The binder covers a largely hydrophobic surface on a polyketide synthase dehydratase domain-containing protein from Alistipes. Helices supply valines and leucines alongside an aspartate and an arginine, and neighbouring strands add phenylalanines and cysteines.

Target sequence: MLRNELYTLEQLGGGPAEGAARCFRVRLNAAHPLFAGHFPGQPVLPGVCTLDMVREALSEAVGRPCRFTAVRDCKFTAPVDPRLTQQLEISLRADAGRIDATVTDRERTVLKLKASYTDLHV

Starting nanobody (VHH): QLQLVESGGGLVQAGGSMRLSCAASGTGFIIGMGWHRQAPGKQRELVAYILFEITIYDDSVKGRFTISRDNTKNTVYLQMNSLKVEDTAVYYCAALELGFGLGFYWGQGTQVTVSS

Folding the sequences together gives this model.
């Protein structure tokens, strides 16, 4: 489980209404063995963890475990180096099985995502 | 569960070439596939990956190894050229699957031996 091992997630502000933007803060565990020695100069793999962060944030916003079923657009627009970045912010809008999300490091965008999702089916 | 089957390993002389393949079986949303290797007495290290449209290579293999993907997205290949004795290792296919969590899956590994 990446959540609570590699990062923690906390909802910030935003309305509880479906379709409203929701904001989350992610705090990275830069000392975790996955980050500390296995990815020097390989920031894309830590960046891929941002997809799991968005999925966890979506699940919290929906109130049930979610998974992506299709990805229409996924752009990793800047690297994530846990030695340099301790916090990320997620902003997402989700409605009718569709999500638009942005992950940022302060003012720098690191991920833009447009996807379809479903909640836990069984 | 997602299962990975490597093939193509074996013995090759230094300067030679070899192609590894890895097929994923099962259902899942695979966001990336690639290769790691482990030489005797060393830690397993990343060799090459395809993540969406991004390719990643370890510096020691750049210009010699090429990773590619079948358009069906469930098979990845590693073309290894200009092989060196230092490339001798067990090569493990790996896959990243995003379901209700991020899953990381390994193949059983295939031995590549480069002789001088």
């Amino acid at each position: 489980m990446l959540r609570n091992e590699l990062y923690t997630l906390e909802q910030l502000g935003g309305g509880p209404a479906e379709g409203a933007a929701r904001c989350f803060r992610v705090r990275l565990n830069a000392a975790h063995p996955l980050f500390a020695g296995h990815f020097p100069g390989q920031p894309v793999l830590p960046g891929v963890c941002t997809l799991d962060m968005v999925r966890e944030a979506l699940s919290e916003a929906v109130g049930r475990p979610c998974r992506f079923t299709a990805v229409r657009d996924c752009k990793f627009t800047a690297p994530v180096d846990p030695r340099l970045t301790q916090q990320l912010e997620i902003s997402l809008r989700a409605d009718a099985g569709r999500i638009d999300a942005t992950v940022t490091d302060r003012e720098r965008t690191v991920l833009k995502l447009k996807a379809s999702y479903t909640d836990l089916h069984v | 569960q997602l299962q990975l089957v490597e093939s193509g390993g074996g013995l090759v002389q230094a300067g030679g070439s070899m192609r590894l393949s890895c097929a994923a079986s099962g259902t899942g949303f695979i966001i990336g596939m690639g290769w790691h290797r482990q030489a005797p007495g060393k830690q397993r290290e990343l060799v090459a990956y395809i993540l969406f449209e991004i390719t990643i290579y370890d510096d020691s293999v750049k210009g010699r190894f090429t990773i590619s993907r079948d358009n069906t997205k469930n098979t990845v290949y590693l073309q290894m050229n200009s092989l060196k004795v230092e490339d001798t290792a067990v090569y493990y296919c790996a896959a990243l699957e995003l379901g209700f969590g991020l899953g990381f899956y390994w193949g059983q590994g295939t031995q590549v031996t480069v002789s001088s």

All structures and binding effects here come from computer modelling rather than measurement. Numbering is sequential along each chain and follows no antibody scheme, and every swap is in the binder.

At the start, F29 in the binder's CDR1 lies against target V71, while CDR2 covers target V44, V48, L51, C74 and F76. In CDR3, L98, F100 and L102 gather around target D52 and R55, reaching across to target P65 through F68. This design is the current lead until a variant displaces it.

## Variant 1: positions 52 and 57

With F52→I/Y57→Q, predicted affinity stays about where it was, and neither swap is kept. Isoleucine retains the ring's contacts with target C74 and F76 but gives up target L51, which binder I31 picks up, perhaps in compensation. Binder L102 loses its packing and backbone hydrogen bond with target D52. Position 57 has no stable contact in either form.

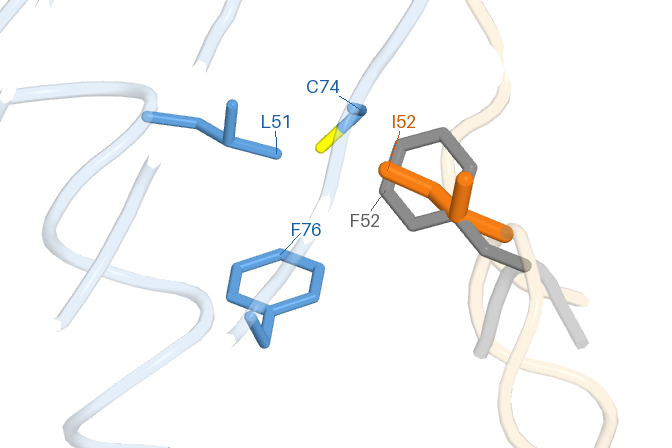
F52→I beside target L51, C74 and F76, with the old side chain gray, the new one orange and target residues blue. Only one of the repeated predictions is pictured each time, with dashes for its possible hydrogen bonds; the text goes by what most predictions agree on, which may be fewer bonds.

## Variant 2: positions 29 and 101

F29→K/G101→Y is predicted to weaken binding greatly, and the variant cannot be placed reliably on the target. Binder F29 normally rests on target V71, and binder G101 grazes target D52 and R55. A charge beside valine or a bulky ring replacing glycine could each be responsible.

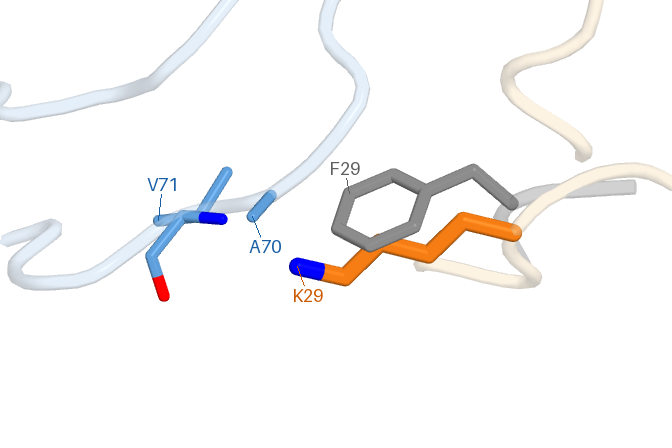
F29→K laid onto the earlier design's pose, near target A70 and V71.

## Variant 3: positions 51 and 99

A binder carrying L51→P/G99→P is expected to fall far short of the current lead. No dependable binding arrangement emerges. In the lead, binder L51 meets target V48, and binder G99 skims target R55, C66 and R67. Proline restricts the backbone and removes its amide hydrogen, so either loop may be distorted.

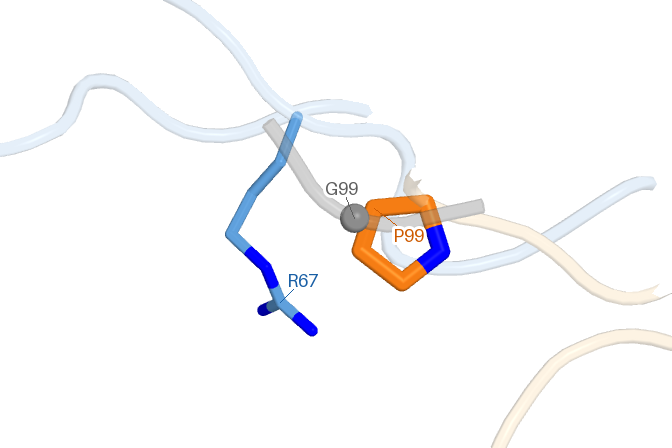
G99→P beside target R67.

## Variant 4: position 98

With L98→V alone, modelled affinity falls sharply and the binder's placement becomes uncertain. Leucine sits among target L51, D52, R55 and F68. Valine is also hydrophobic, but it is shorter and branches next to the backbone, which suggests that this site needs leucine's reach and shape.

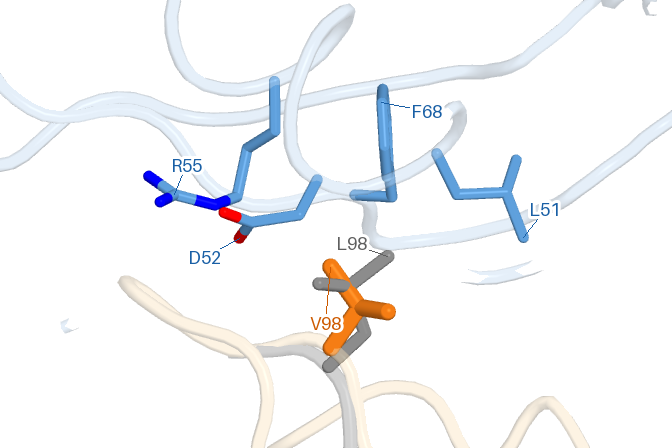
L98→V among target L51, D52, R55 and F68.

## Variant 5: positions 29 and 96

F29→L/L96→V is predicted to strengthen binding, and both swaps pass into the current lead. The binder shifts, with its residue 29 moving from target V71 to F68. The shorter binder V96 still brushes target V48 but no longer L45, and binder L102 loses its backbone hydrogen bond to target D52. Smaller hydrophobic side chains may let the loops settle better, though neither swap can be credited alone.

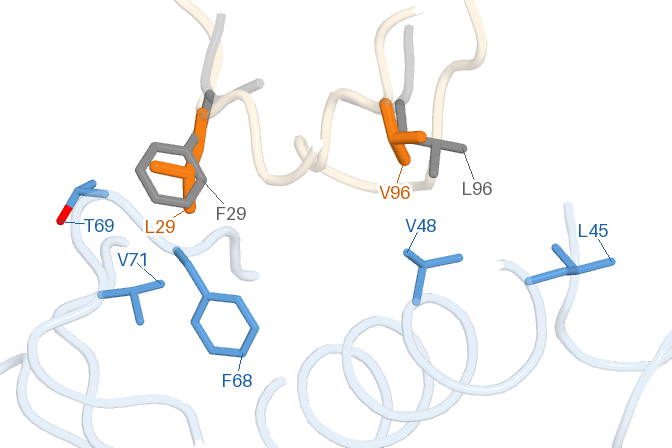
F29→L/L96→V with target L45, V48, F68, T69 and V71.

## Variant 6: positions 31 and 98

With I31→W/L98→Q included, the binder is expected to trail the current lead by a wide margin. Binder residue 31 moves from target V48 to L51 and F68. Glutamine leaves target L51 and R55 and forms hydrogen bonds involving the backbone at target R67 and F68. The whole binder shifts, its CDR2 losing contacts with target V48 and F76 and its F100 losing the hydrogen bond to target R55. The new polar bonds apparently do not repay that disruption.

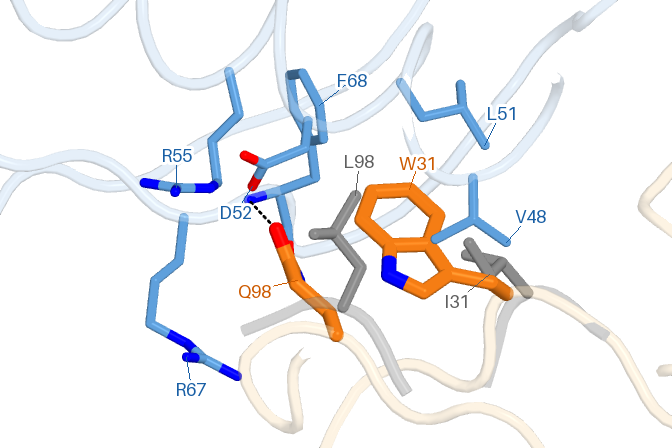
I31→W/L98→Q with target V48, L51, D52, R55, R67 and F68.

## Variant 7: positions 100 and 104

With F100→P/F104→E, computed affinity drops steeply, and no convincing complex forms in the model. Binder F100 normally lies against target P65, C66, R67 and L120 while its backbone bonds to target R55. Proline may bend that backbone out of position, and glutamate brings a charge where binder F104 lightly touches target L45. Either could be costly.

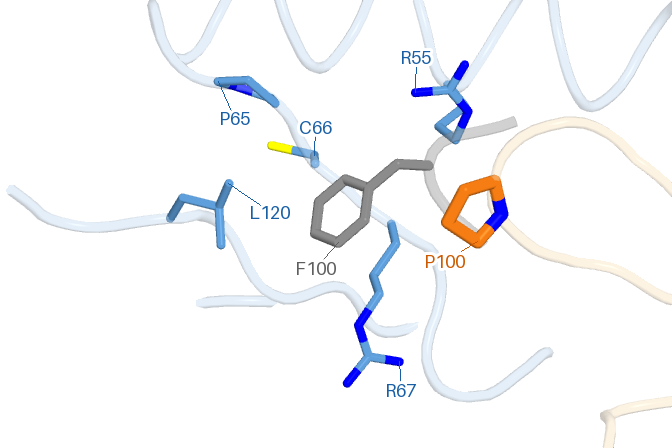
F100→P with target R55, P65, C66, R67 and L120.

## Variant 8: position 54

I54→L is predicted to improve binding and joins the current lead. Both isomers contact target F76, so the gain probably comes from branching and its effect on the surrounding fit. Binder L51 gains target V44, binder F104 gains target V48, and the backbone of binder G99 now bonds to target R55. Binder F52 meanwhile releases target L51 and F76.

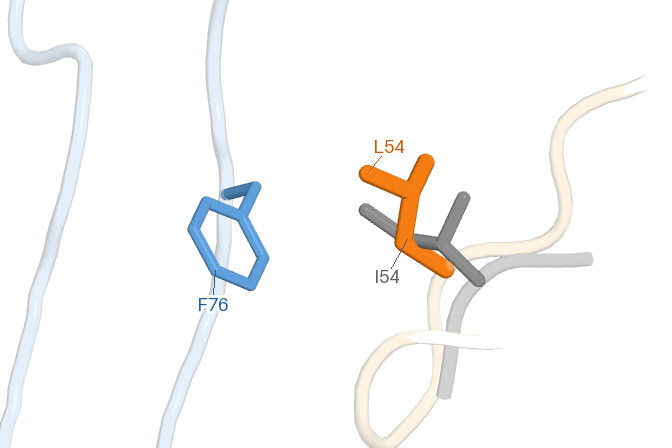
I54→L beside target F76.

## Variant 9: positions 49 and 96

A binder with Y49→K/V96→L is expected to perform far below the current lead. Lysine loses the tyrosine's contact with target V44, while leucine at 96 stays on target V48. Binder L51 lets go of target V44 and F76, and binder I31 of target L51, although binder F52 regains target L51 and F76. The lost ring, the added bulk at 96 or both may unsettle the packing.

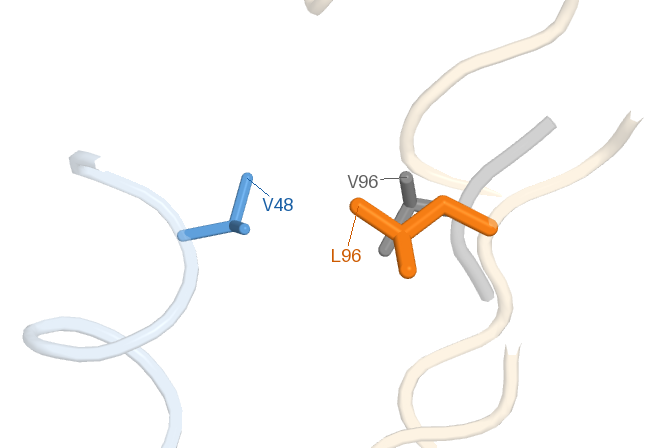
V96→L beside target V48.

## Variant 10: positions 31 and 56

With I31→Y/I56→M, predicted affinity falls a long way. Tyrosine keeps target V48 and L51, adds G47 and F76, and hydrogen-bonds to the V48 backbone. Methionine moves from the edge of target P43 and V44 to F39. However, the binder shifts, its Y49 losing target V44 and its L51 losing target V44 and V48. The local gains seem to come at CDR2's expense.

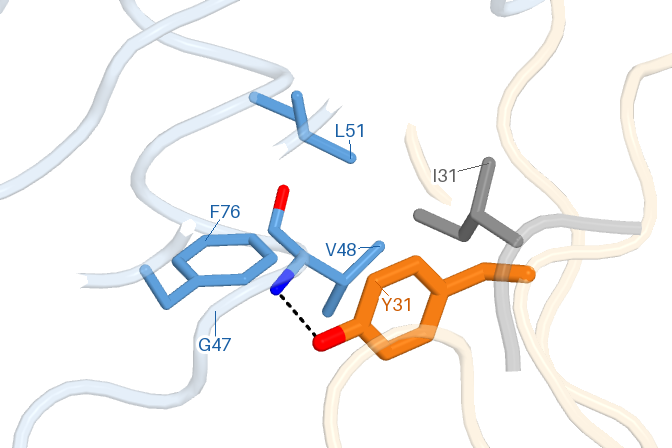
I31→Y with target G47, V48, L51 and F76.

## Variant 11: positions 32 and 49

G32→A/Y49→W is computed to strengthen binding, and the variant becomes the current lead. Alanine's methyl just reaches target V48, where glycine has no lasting contact, and tryptophan offers target V44 a broader ring. Binder L29 also gains target V71. Fuller hydrophobic coverage is a plausible reason, with each swap's share unknown.

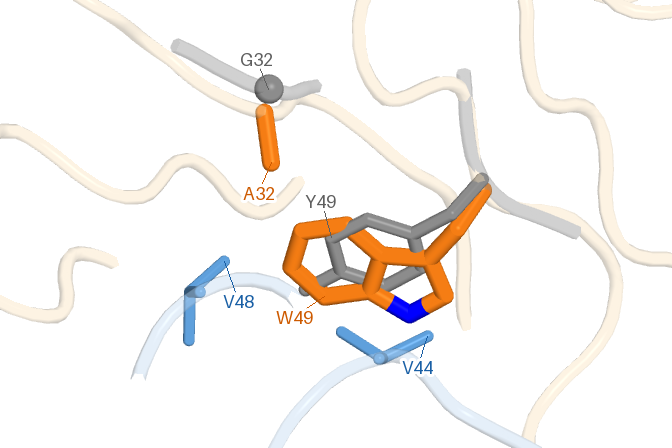
G32→A/Y49→W beside target V44 and V48.

## Variant 12: position 52

With F52→V included, the binder is expected to track the current lead closely, and the swap is not kept. Valine holds target C74, but both it and binder L29 lose target V71. As the earlier isoleucine also suggests, an aromatic ring seems dispensable here.

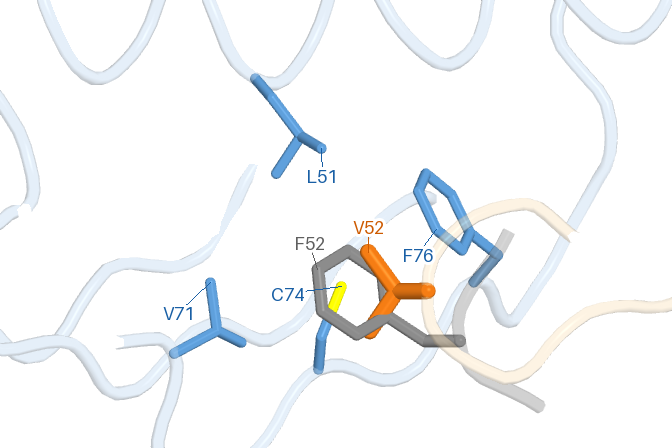
F52→V with target L51, V71, C74 and F76.

## Variant 13: positions 49 and 56

With W49→K/I56→Y, modelled affinity hardly moves, so the lead stands. Lysine again fails to hold target V44, tyrosine trades target P43 and V44 for F39, and binder L29 loses target V71. The new aromatic contact may offset these losses, or the ring at 49 may matter only modestly. Either way, lysine alone cannot safely be blamed for variant 9.

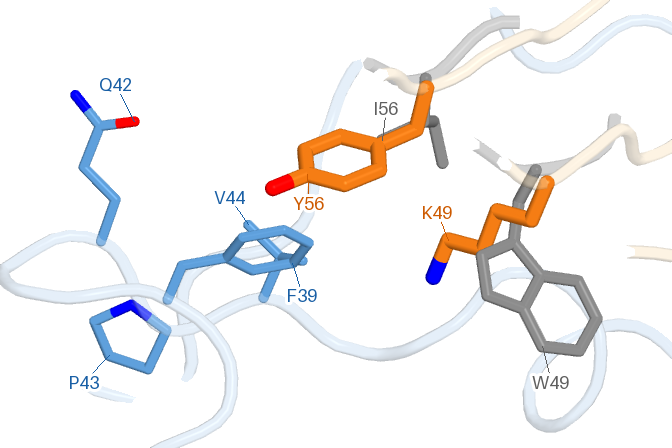
W49→K/I56→Y with target F39, Q42, P43 and V44.

## Variant 14: positions 98 and 100

L98→I/F100→R is predicted to weaken binding severely. Isoleucine keeps target L51, R55 and F68 but loses D52. Arginine retains target L120 and the backbone bond to target R55, while leaving P65, C66 and R67. Binder G99 also loses its bond to target R55. Branching near the backbone at 98 may hurt, as with valine, and a positive charge near the target's arginines could add to the cost.

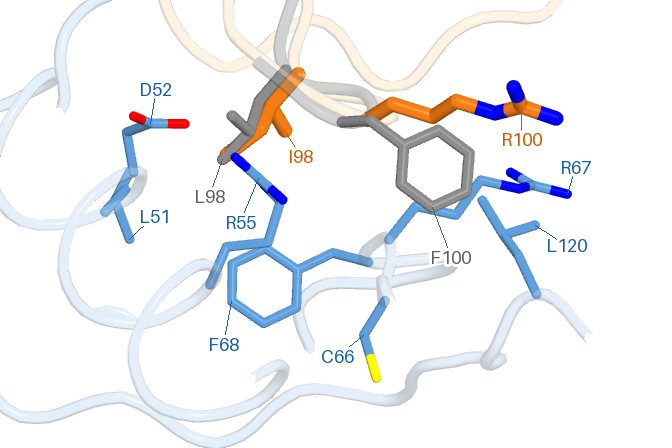
L98→I/F100→R with target L51, D52, R55, C66, R67, F68 and L120.

## Variant 15: position 102

A binder carrying L102→R is expected to lag far behind the current lead, and its position on the target is unresolved. Leucine nestles among target L2, V48, C49 and D52. Although the aspartate might seem a partner for arginine, the otherwise nonpolar surroundings probably cannot accommodate a long, charged side chain.

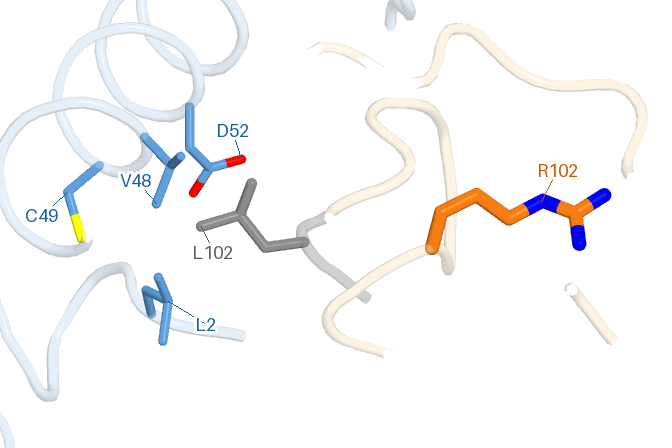
L102→R laid onto the earlier design's pose, among target L2, V48, C49 and D52.

## Variant 16: positions 99 and 100

With G99→Q/F100→V, predicted affinity holds roughly level, and neither swap is carried forward. Glutamine preserves the backbone bond from 99 to target R55. Valine touches target R55 and L120 but loses its own backbone bond and the ring's contacts with target P65, C66 and R67. Binder L29 also leaves target F68. The contacts do not explain why these losses cost so little.

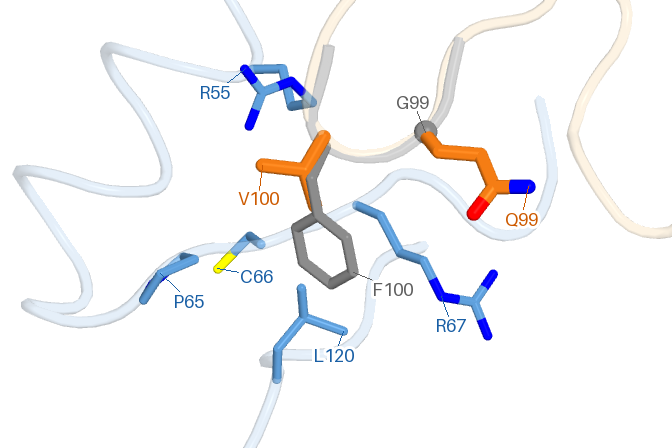
G99→Q/F100→V with target R55, P65, C66, R67 and L120.

## Variant 17: positions 51 and 100

L51→G/F100→L is computed to make binding much weaker. Glycine removes the packing against target V44, G47 and F76, while leucine at 100 keeps only target L120 and the backbone bond to target R55. Binder V96 loses target V48, and binder E53 meets target K75 but approaches the like-charged D73. Since the preceding variant tolerates a smaller residue at 100, the gap at 51 is the likelier cause.

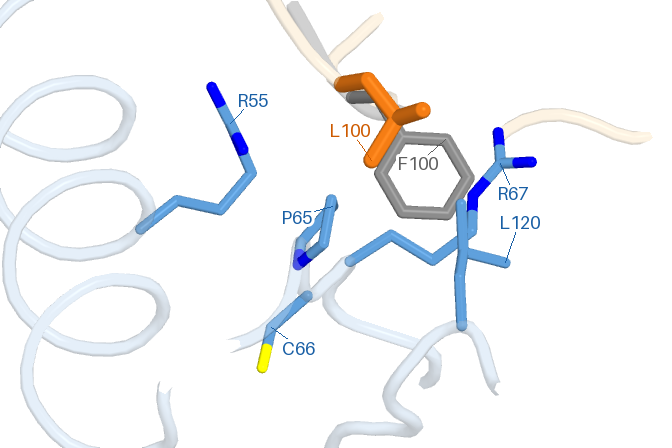
F100→L with target R55, P65, C66, R67 and L120.

## Variant 18: position 31

With I31→V included, the binder is expected to roughly match the current lead, which stays in place. Valine keeps target L51 and loses V48. The cost may be small because binder V96 and L102 also cover target V48.

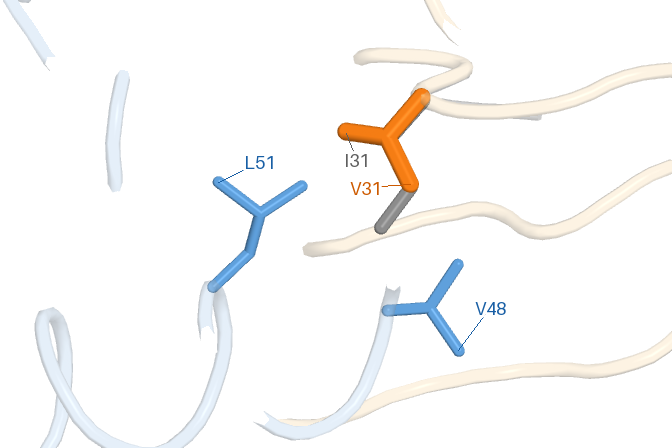
I31→V beside target V48 and L51.

## Variant 19: position 57

With Y57→D, modelled affinity is essentially unchanged, and the swap is not adopted. Neither side chain makes a persistent target contact, which probably explains why the charge is tolerated. Binder L29 slips off target V71 without evident penalty.

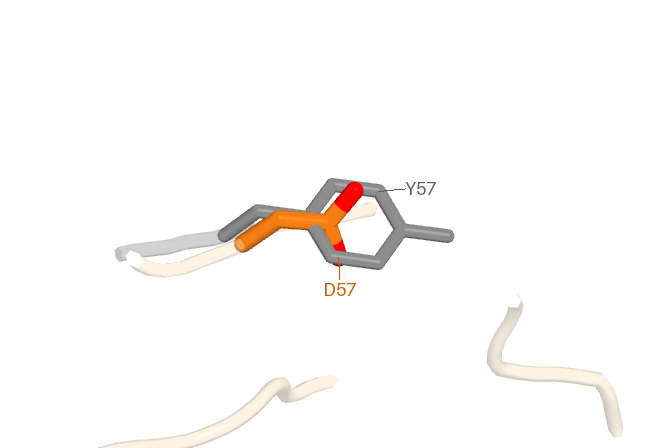
Y57→D, with no target residue close enough to be drawn.

## What the target favors

The best design overall is variant 11, which carries F29→L/G32→A/Y49→W/I54→L/L96→V relative to the start. It is predicted to bind far better than the starting nanobody, and its interface is modelled with confidence.

Final sequence: QLQLVESGGGLVQAGGSMRLSCAASGTGLIIAMGWHRQAPGKQRELVAWILFELTIYDDSVKGRFTISRDNTKNTVYLQMNSLKVEDTAVYYCAAVELGFGLGFYWGQGTQVTVSS

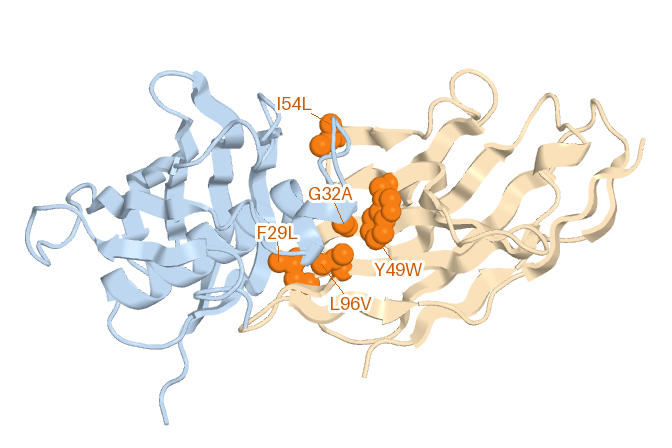
The final complex, with the target pale blue, the binder pale orange and side chains that differ from the start as orange spheres.

The predictions favor a hydrophobic binder surface with closely fitted side chains. The clearest requirements are in CDR3: leucine at 98, against target L51, D52, R55 and F68, and a nonpolar residue such as leucine at 102, against target L2, V48 and C49. The binder backbone at 99 and 100 hydrogen-bonds to target R55. Binder F100 makes broad contact, though valine serves there when paired with Q99.

In CDR2, the models prefer leucine to isoleucine at 54, against target F76, and paired swaps suggest keeping binder L51 over target V44, G47 and F76. Binder L29 with V96, and A32 with W49, are favored as pairs. A compact aliphatic residue suits binder position 31, position 52 accepts smaller hydrophobic residues, and 57 tolerates polar ones.

The predictions argue most directly against shortening binder residue 98 or placing arginine at 102. With less certainty, because the swaps come in pairs, they also disfavor isoleucine or glutamine at 98, large aromatics at 31, glycine at 51 and proline in the contacting loops. Added contacts or hydrogen bonds appear to offer little when they displace the surrounding hydrophobic packing.